A protein surface that mixes greasy side chains, charged ones and exposed backbone poses a chemical problem: a binder must cover the nonpolar parts while replacing the hydrogen bonds that polar groups lose when water is displaced. Here that surface belongs to an archaeal YbaK/prolyl-tRNA synthetase associated region, and the binder is an antibody Fv. All structures and binding effects described here are computed, not measured.

Target: MKGVEWLRRYIKEECIDAEIIEVGKASTVNEAAKELSCSKREIIKSVVLVAEGEAVVAIVDGSSSVDLKRVEKLIGKNVRIARREEVLQLTGFPAGGVPPVGHDCRVFIDERVLKNERVYGGGGDERHLLSISPSEIVRVGAAVVRIRK

Starting Fv: VH: EVQLQESGPSLVKPSQTLSLTCSVTGDSITSDFWSWIRKFPGNKLEYMGYIFSDGSTNYHPSLKSRISITRDTSKNQYYLQLNSVTTEDTATYYCARLPYDYWGQGTSVTVSS VL: DIVLTQSPATLSVTPGDSVSLSCRASQSVKQQLHWYQQKSHESPRLLIKYAFIRESGIPSRFSGSGSGTDFTLSINSVETEDFGMYFCQQSLGRAWTFGGGTKLEIK

The predicted pose of the binder on its target:
């Protein structure tokens, strides 16, 4: 299992402009935004999808949700949201802690996320968040597309 | 509609600094990646570098000692400075928002005595 | 630096032929590979982004495939307006690069 300490090493080794932040439980977008005193637009969700056997991570801001039909249209496959029990095997991270980087899944990031200078996503487990520049998510291989509703 | 327009001198002498401006309308340069690309005689393209929404930059390693990309967000403009030019810097220079398909029309720059 | 090697350097074809242009990366670029067309005296035009996603307004005769290190741009039934230069470009990491180009010309 990839956890917080694995993610910390990965960030350092890849020279990613990111920082892991320890928090109280921040299991919702509203809770994370309050904990960090930031906008919901600055919170990002790493939504794990299954596209006919392929793991795909779709990243949208906290004010939006993933449009599965847009993702299906982009990749030409049927798409569903991964079940909670699938997330660990698909990404190496536990559900509720999936970061925007550090897994080997194909990654789509919504265009609007790039309007932020800095965003906050999963930090490897439920008690950590990752502060990261969206440009770093793109740099390590995310495709910039419109995938939000 | 997003539009980009290059402006600057068409002739620069060797050893001088080439300075170009990209003027952007239709969207703010405080989001996404804003790039400079050049096309040499002989149809070779070189990606020179970009400035990102947070003001951070990345440059092609071969240019890193001579290039600067900056911006003025109040004017919605971003800039290229290329120091110590030689005749090998003669090219058509483009500003672009990549990988989105927004390009300027290009400006031809000749470096000559 | 990630070097993109395009082959062939020149393709001479008759309108109606179908062609494939190759782009090979010196190391994996994942899905971060894009294809551009440039005709004489024009700015480059994006055809395919992220290996396979056709840009809006691009005819369906253009398609892209590949991942990692080996990528292909396919043009089914070349039309006269398709002649010109074709470039691949990668956007992985900090040093984004172009390939050397393939010239598509009339036989």
């Amino acid at each position: 299992m990839k956890g917080v300490e694995w993610l910390r090493r990965y960030i350092k080794e890849e020279c990613i402009d990111a920082e892991i932040i320890e928090v109280g439980k921040a299991s919702t977008v509203n809770e994370a935004a309050k904990e960090l005193s930031c906008s919901k637009r600055e919170i990002i969700k790493s939504v794990v999808l299954v596209a006919e056997g392929e793991a795909v991570v779709a990243i949208v801001d906290g004010s939006s949700s993933v449009d599965l039909k847009r993702v299906e249209k982009l990749i030409g496959k049927n798409v569903r949201i991964a079940r909670r029990e699938e997330v660990l095997q698909l990404t190496g991270f536990p559900a509720g802690g999936v970061p925007p980087v550090g897994h080997d899944c194909r990654v789509f990031i919504d265009e609007r996320v790039l309007k932020n200078e800095r965003v906050y996503g999963g930090g490897g487990d439920e008690r950590h968040l990752l502060s990261i520049s969206p440009s770093e998510i793109v740099r390590v291989g995310a495709a910039v597309v419109r995938i939000r509703k | 509609e997003v539009q980009l327009q290059e402006s600057g001198p068409s002739l620069v002498k060797p050893s001088q600094t080439l300075s170009l401006t990209c003027s952007v309308t239709g969207d703010s340069i405080t989001s996404d990646f804003w790039s400079w690309i050049r096309k040499f005689p002989g149809n070779k393209l070189e990606y020179m570098g970009y400035i990102f929404s947070d003001g951070s930059t990345n440059y092609h390693p071969s240019l890193k000692s001579r290039i600067s990309i900056t911006r003025d967000t109040s004017k919605n403009q971003y800039y290229l400075q290329l120091n110590s030019v030689t005749t090998e810097d003669t090219a058509t220079y483009y500003c672009a928002r990549l990988p989105y398909d927004y390009w300027g029309q290009g400006t031809s720059v000749t470096v000559s005595s | 630096d990630i070097v993109l090697t395009q082959s062939p350097a020149t393709l001479s074809v008759t309108p109606g032929d179908s062609v494939s242009l190759s782009c090979r990366a010196s190391q994996s670029v994942k899905q971060q590979l894009h294809w551009y067309q440039q005709k004489s005296h024009e700015s480059p035009r994006l055809l395919i982004k992220y290996a396979f996603i056709r840009e809006s307004g691009i005819p369906s005769r253009f398609s892209g495939s590949g991942s990692g290190t080996d990528f292909t741009l396919s043009i089914n039934s070349v039309e006269t307006e398709d002649f010109g230069m074709y470039f691949c470009q990668q956007s992985l990491g900090r040093a984004w690069t172009f390939g050397g180009g393939t010239k598509l010309e009339i036989k």

H: and L: mark the antibody's heavy and light chains, and residues without a prefix are the target's. Numbering is sequential along each chain.

At the start, H:Phe33 and H:Phe52 cover a patch formed by Leu114, Pro134, Ser135 and Val138. The light chain follows the stretch from Arg139 to Val144, hydrogen bonding to its backbone.

## Design 1: H:F52I/L:Q32I/L:Y50L

Should H:F52I/L:Q32I/L:Y50L be introduced, recognition of the target is predicted to deteriorate. Originally, H:Phe52 rests on Leu114, Pro134 and Ser135, while L:Gln32 and L:Tyr50 bond to the backbone of Ala142 and Val144, respectively.

The aliphatic replacements cannot form side-chain hydrogen bonds, and the antibody docks differently: L:Ile32 meets Val23 and Glu35, L:Leu50 meets Leu36 and Tyr120, and H:Ile52 only grazes Asn30. The starting Fv remains the current lead.

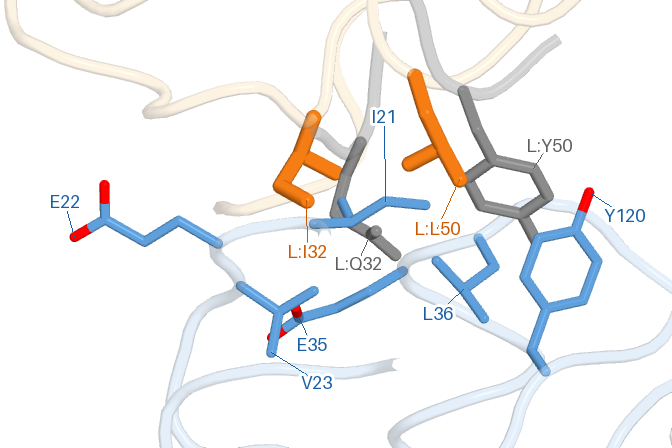
L:Q32I/L:Y50L near Val23, Glu35, Leu36 and Tyr120, with the old binder laid onto the new pose, old side chains gray, new ones orange and target residues blue. Dashes in these pictures mark polar contacts in a single prediction; only those that persist from model to model count as bonds in the text.

## Design 2: H:F33H/H:F52Q/L:Y50R

Predicted binding after H:F33H/H:F52Q/L:Y50R deteriorates sharply, and no reliable pose emerges. The phenylalanines around Ser135 become polar, and the tyrosine lying on Ala143 and Val144 becomes a flexible cation. Lost hydrophobic packing is a plausible cause, though no single substitution can be blamed.

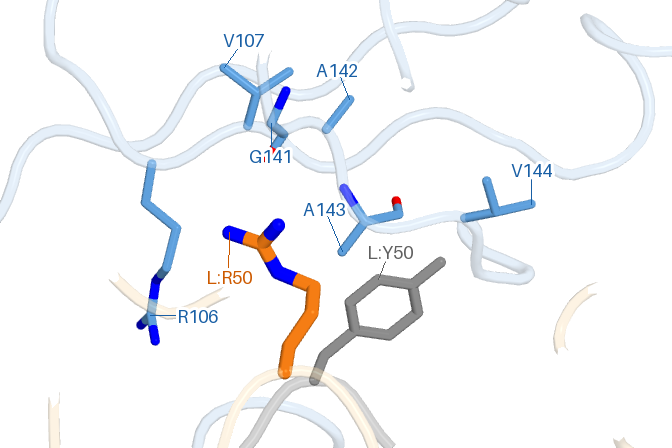
L:Y50R laid onto the earlier pose, near Arg106, Ala143 and Val144.

## Design 3: H:F33M/H:S53Q/L:Q32W

Consider H:F33M/H:S53Q/L:Q32W. Relative to the current lead, computed affinity is greatly lowered, and the antibody cannot be placed with confidence. Methionine removes the ring against Ser135 and Val138, glutamine enlarges a serine that skims Leu114, Asn116 and Glu117, and tryptophan replaces the amide bonded to Ala142. Crowding and lost contacts may both contribute.

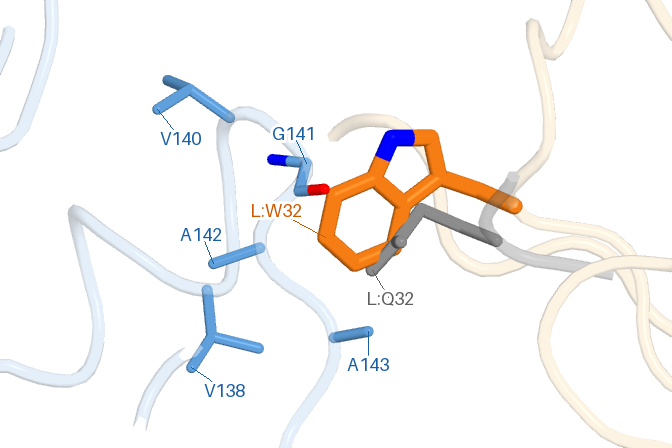
L:Q32W laid onto the earlier pose, near Gly141 and Ala142.

## Design 4: H:D32G

The H:D32G variant's modelled binding far outperforms that of the current lead. Aspartate and glycine alike only brush Leu114, and the gains appear elsewhere: H:Ser53 now hydrogen bonds to the Leu114 backbone, and L:Phe52 reaches Arg106.

Removing a carboxylate that has no evident partner on the target may lower the cost of shedding water and let neighboring loops settle. This variant becomes the current lead.

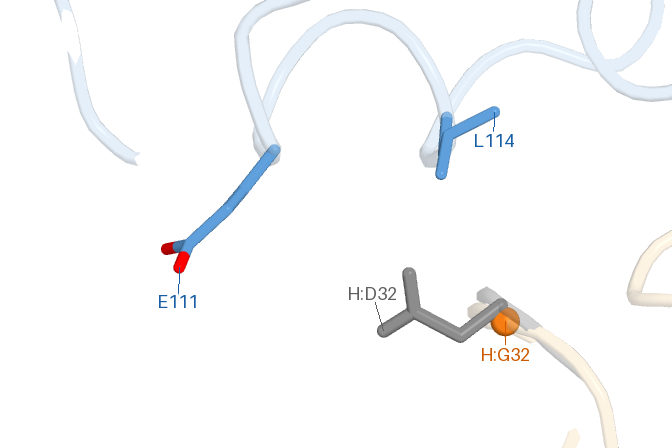
H:D32G with Glu111 and Leu114.

## Design 5: H:G32L/H:F33G/L:F52L

Summed up briefly, the prediction for H:G32L/H:F33G/L:F52L is much worse. No dependable pose is found. Bulk is added near Leu114, the ring on Ser135 and Val138 disappears, and the side chain against Leu74, Ile75 and Arg106 shrinks. Losing H:Phe33 could leave a cavity, but these effects cannot be separated.

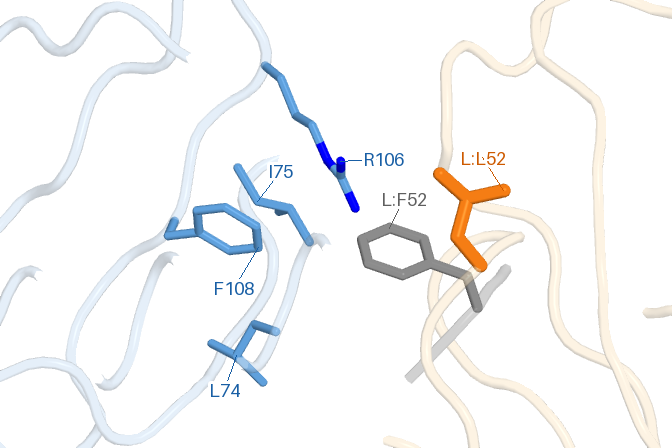
L:F52L with Leu74, Ile75, Arg106 and Phe108.

## Design 6: L:R94E

Should L:R94E be made, recognition is expected to deteriorate severely. L:Arg94 lies close to the positive Arg139, so reversing its charge looks attractive on paper. Yet it also packs against that residue and hydrogen bonds to the Cys15 backbone.

Glutamate is shorter and cannot donate a side-chain hydrogen bond, which may explain why no convincing pose remains. Nearby like charges do not by themselves justify a substitution.

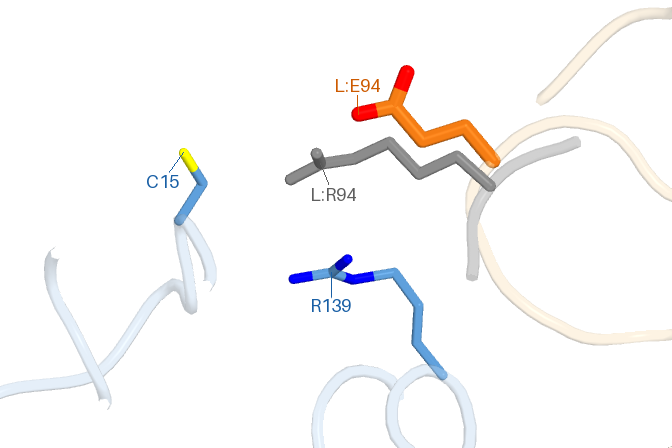
L:R94E with Cys15 and Arg139.

## Design 7: L:A95P

After L:A95P, computed binding falls steeply and the pose becomes uncertain. L:Ala95 has no persistent contact with the target, so contacts do not explain this. Proline restricts the backbone and removes an amide hydrogen, and might distort CDR-L3 where L:Gly93 and L:Arg94 meet Arg139.

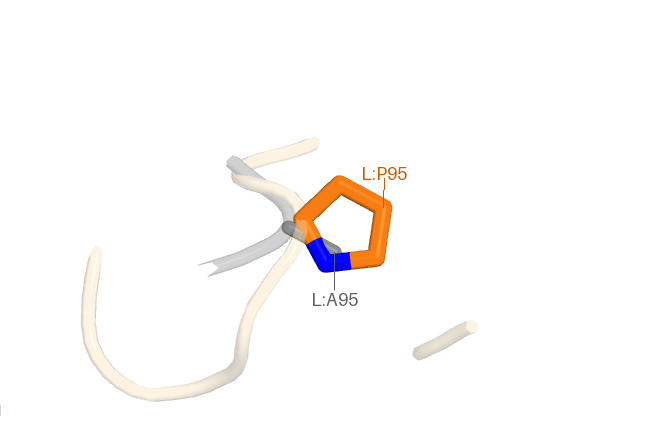
L:A95P laid onto the earlier pose, with no target residue close enough to draw.

## Design 8: L:G93D

Take L:G93D. Predicted affinity drops far below that of the current lead, with no trustworthy pose. L:Gly93 makes a backbone-to-backbone hydrogen bond with Arg139. Aspartate has the same backbone groups, but its side chain may prevent the close approach or loop shape that this bond needs.

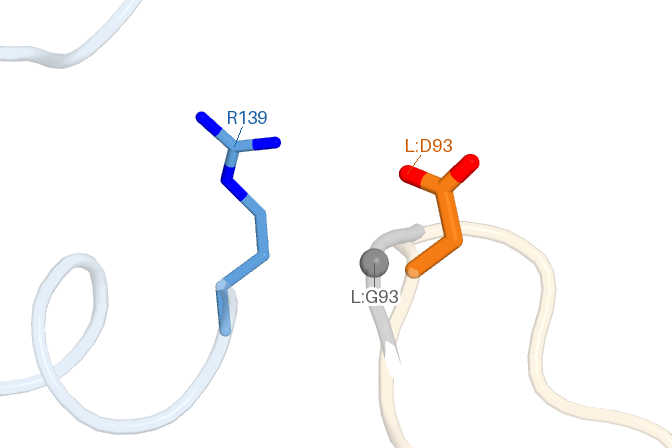
L:G93D with Arg139.

## Design 9: H:F52Y

The H:F52Y variant outperforms the current lead in predicted binding. Phenylalanine offers only packing, against Leu114 and Ser135. Tyrosine lays its ring on Pro134 and Ser135 and adds hydrogen bonds to the backbone of Leu114 and Asn116.

The hydroxyl probably helps by satisfying polar backbone at the edge of a hydrophobic patch. H:F52Y joins H:D32G in the current lead.

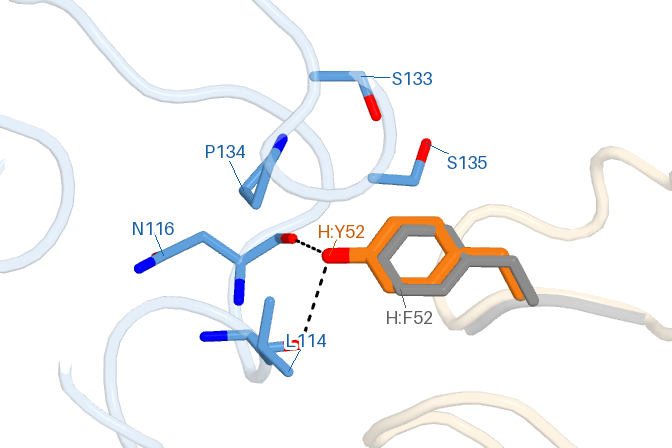
H:F52Y with Leu114, Asn116, Pro134 and Ser135.

## Design 10: H:D54N

In a word, the predicted effect of H:D54N is neutral. Both side chains rest against Glu117, and L:Arg94 recovers a bond to the Cys15 backbone that the current lead lacks. Neither this nor removing a negative charge beside glutamate brings a clear gain, and the substitution is not kept.

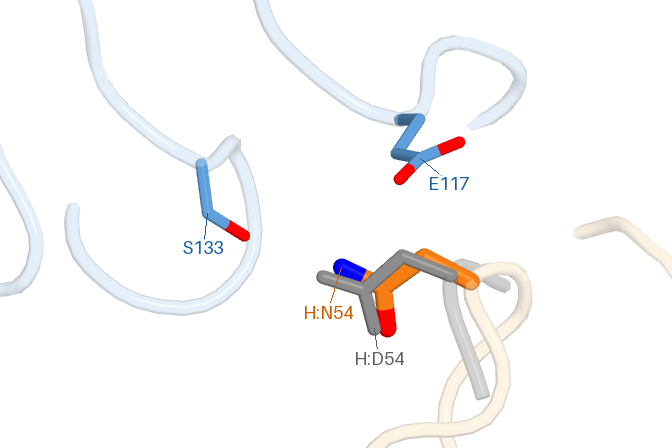
H:D54N with Glu117 and Ser133.

## Design 11: H:F33Y

If H:F33Y is made, modelled recognition weakens. H:Phe33 touches Leu114, Ser135 and Val138. Tyrosine keeps Ser135 and bonds to its backbone, but gives up Leu114 and Val138, while H:Tyr52 loses its bond to Asn116. Accommodating this hydroxyl apparently costs more than its hydrogen bond returns, and phenylalanine stays.

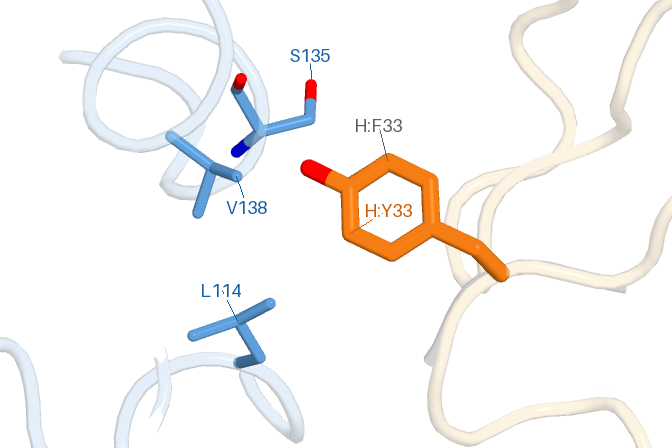
H:F33Y with Leu114, Ser135 and Val138.

## Design 12: L:Q32I

Binding after L:Q32I is predicted to deteriorate greatly, leaving no well-defined pose. This isolates a substitution from Design 1. L:Gln32 lies against Gly141 and bonds to the Ala142 backbone. Branched, nonpolar isoleucine probably suits that exposed backbone poorly in both shape and chemistry.

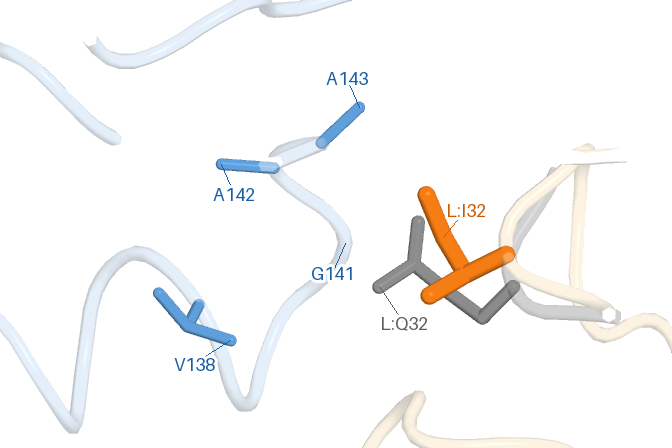
L:Q32I laid onto the earlier pose, near Val138, Gly141 and Ala142.

## Design 13: H:D54S/L:F52S/L:S91V

Consider H:D54S/L:F52S/L:S91V. Relative to the current lead, expected affinity is raised. H:Ser54 retains the contact with Glu117, L:Ser52 gives up the phenylalanine's packing on Ile75, and neither L:Ser91 nor L:Val91 consistently touches the target.

These contacts do not explain the gain. Charge relief beside Glu117 is a doubtful sole cause, since H:D54N is neutral. All three substitutions pass into the current lead.

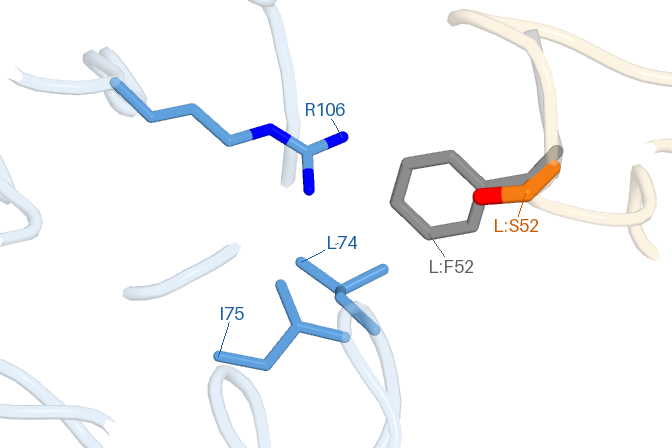
L:F52S with Leu74, Ile75 and Arg106.

## Design 14: H:G32N

The H:G32N variant's computed binding parallels that of the current lead, so glycine stays. Where glycine scarcely reaches Leu114, asparagine forms a backbone-to-backbone hydrogen bond with it. Asparagine is about the size of aspartate but uncharged, suggesting that H:D32G owes its benefit more to lost charge than to smallness or flexibility.

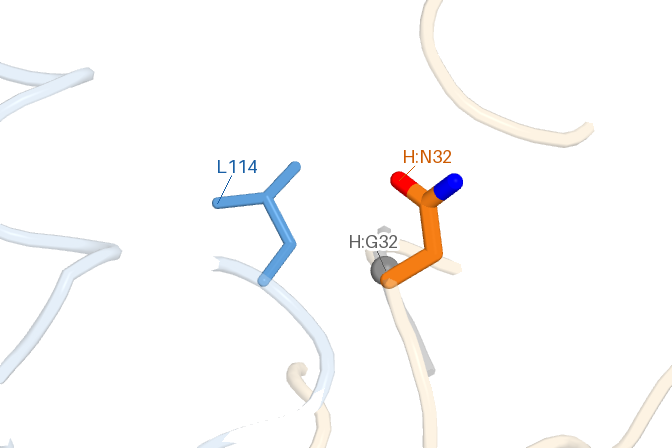
H:G32N with Leu114.

## What the target asks of a binder

The best overall is Design 13, which carries H:D32G/H:F52Y/H:D54S/L:F52S/L:S91V. It has a confidently modelled interface and is predicted to bind far better than the starting Fv.

Final Fv: VH: EVQLQESGPSLVKPSQTLSLTCSVTGDSITSGFWSWIRKFPGNKLEYMGYIYSSGSTNYHPSLKSRISITRDTSKNQYYLQLNSVTTEDTATYYCARLPYDYWGQGTSVTVSS VL: DIVLTQSPATLSVTPGDSVSLSCRASQSVKQQLHWYQQKSHESPRLLIKYASIRESGIPSRFSGSGSGTDFTLSINSVETEDFGMYFCQQVLGRAWTFGGGTKLEIK

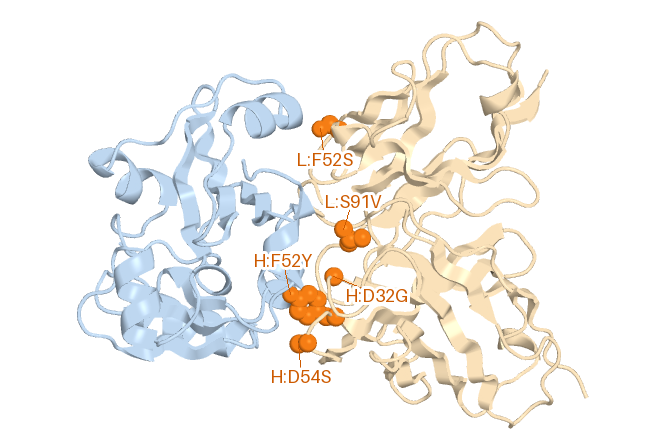
The final complex, with the target pale blue, the binder pale orange and side chains that differ from the start as orange spheres.

On the heavy chain, the predictions favor aromatic rings matched to their surroundings: nonpolar H:Phe33 against Leu114 and Val138, and H:Tyr52 where a hydroxyl can reach backbone. They favor uncharged glycine or asparagine at H:32, with nearby H:Ser53 bonding to Leu114. H:54 tolerates several small polar residues.

On the light chain, they favor keeping L:Gln32 against Gly141, and L:Gly93 and L:Arg94 at Arg139. L:Tyr50 retains its bond to Val144, although it is never tested alone, whereas the ring of L:Phe52 appears dispensable in the final combination.

The changes to avoid, by these predictions, are aspartate at H:32, L:Asp93, L:Glu94, tyrosine at H:33, isoleucine at L:32, proline at L:95, and stripping several aromatic contacts at once.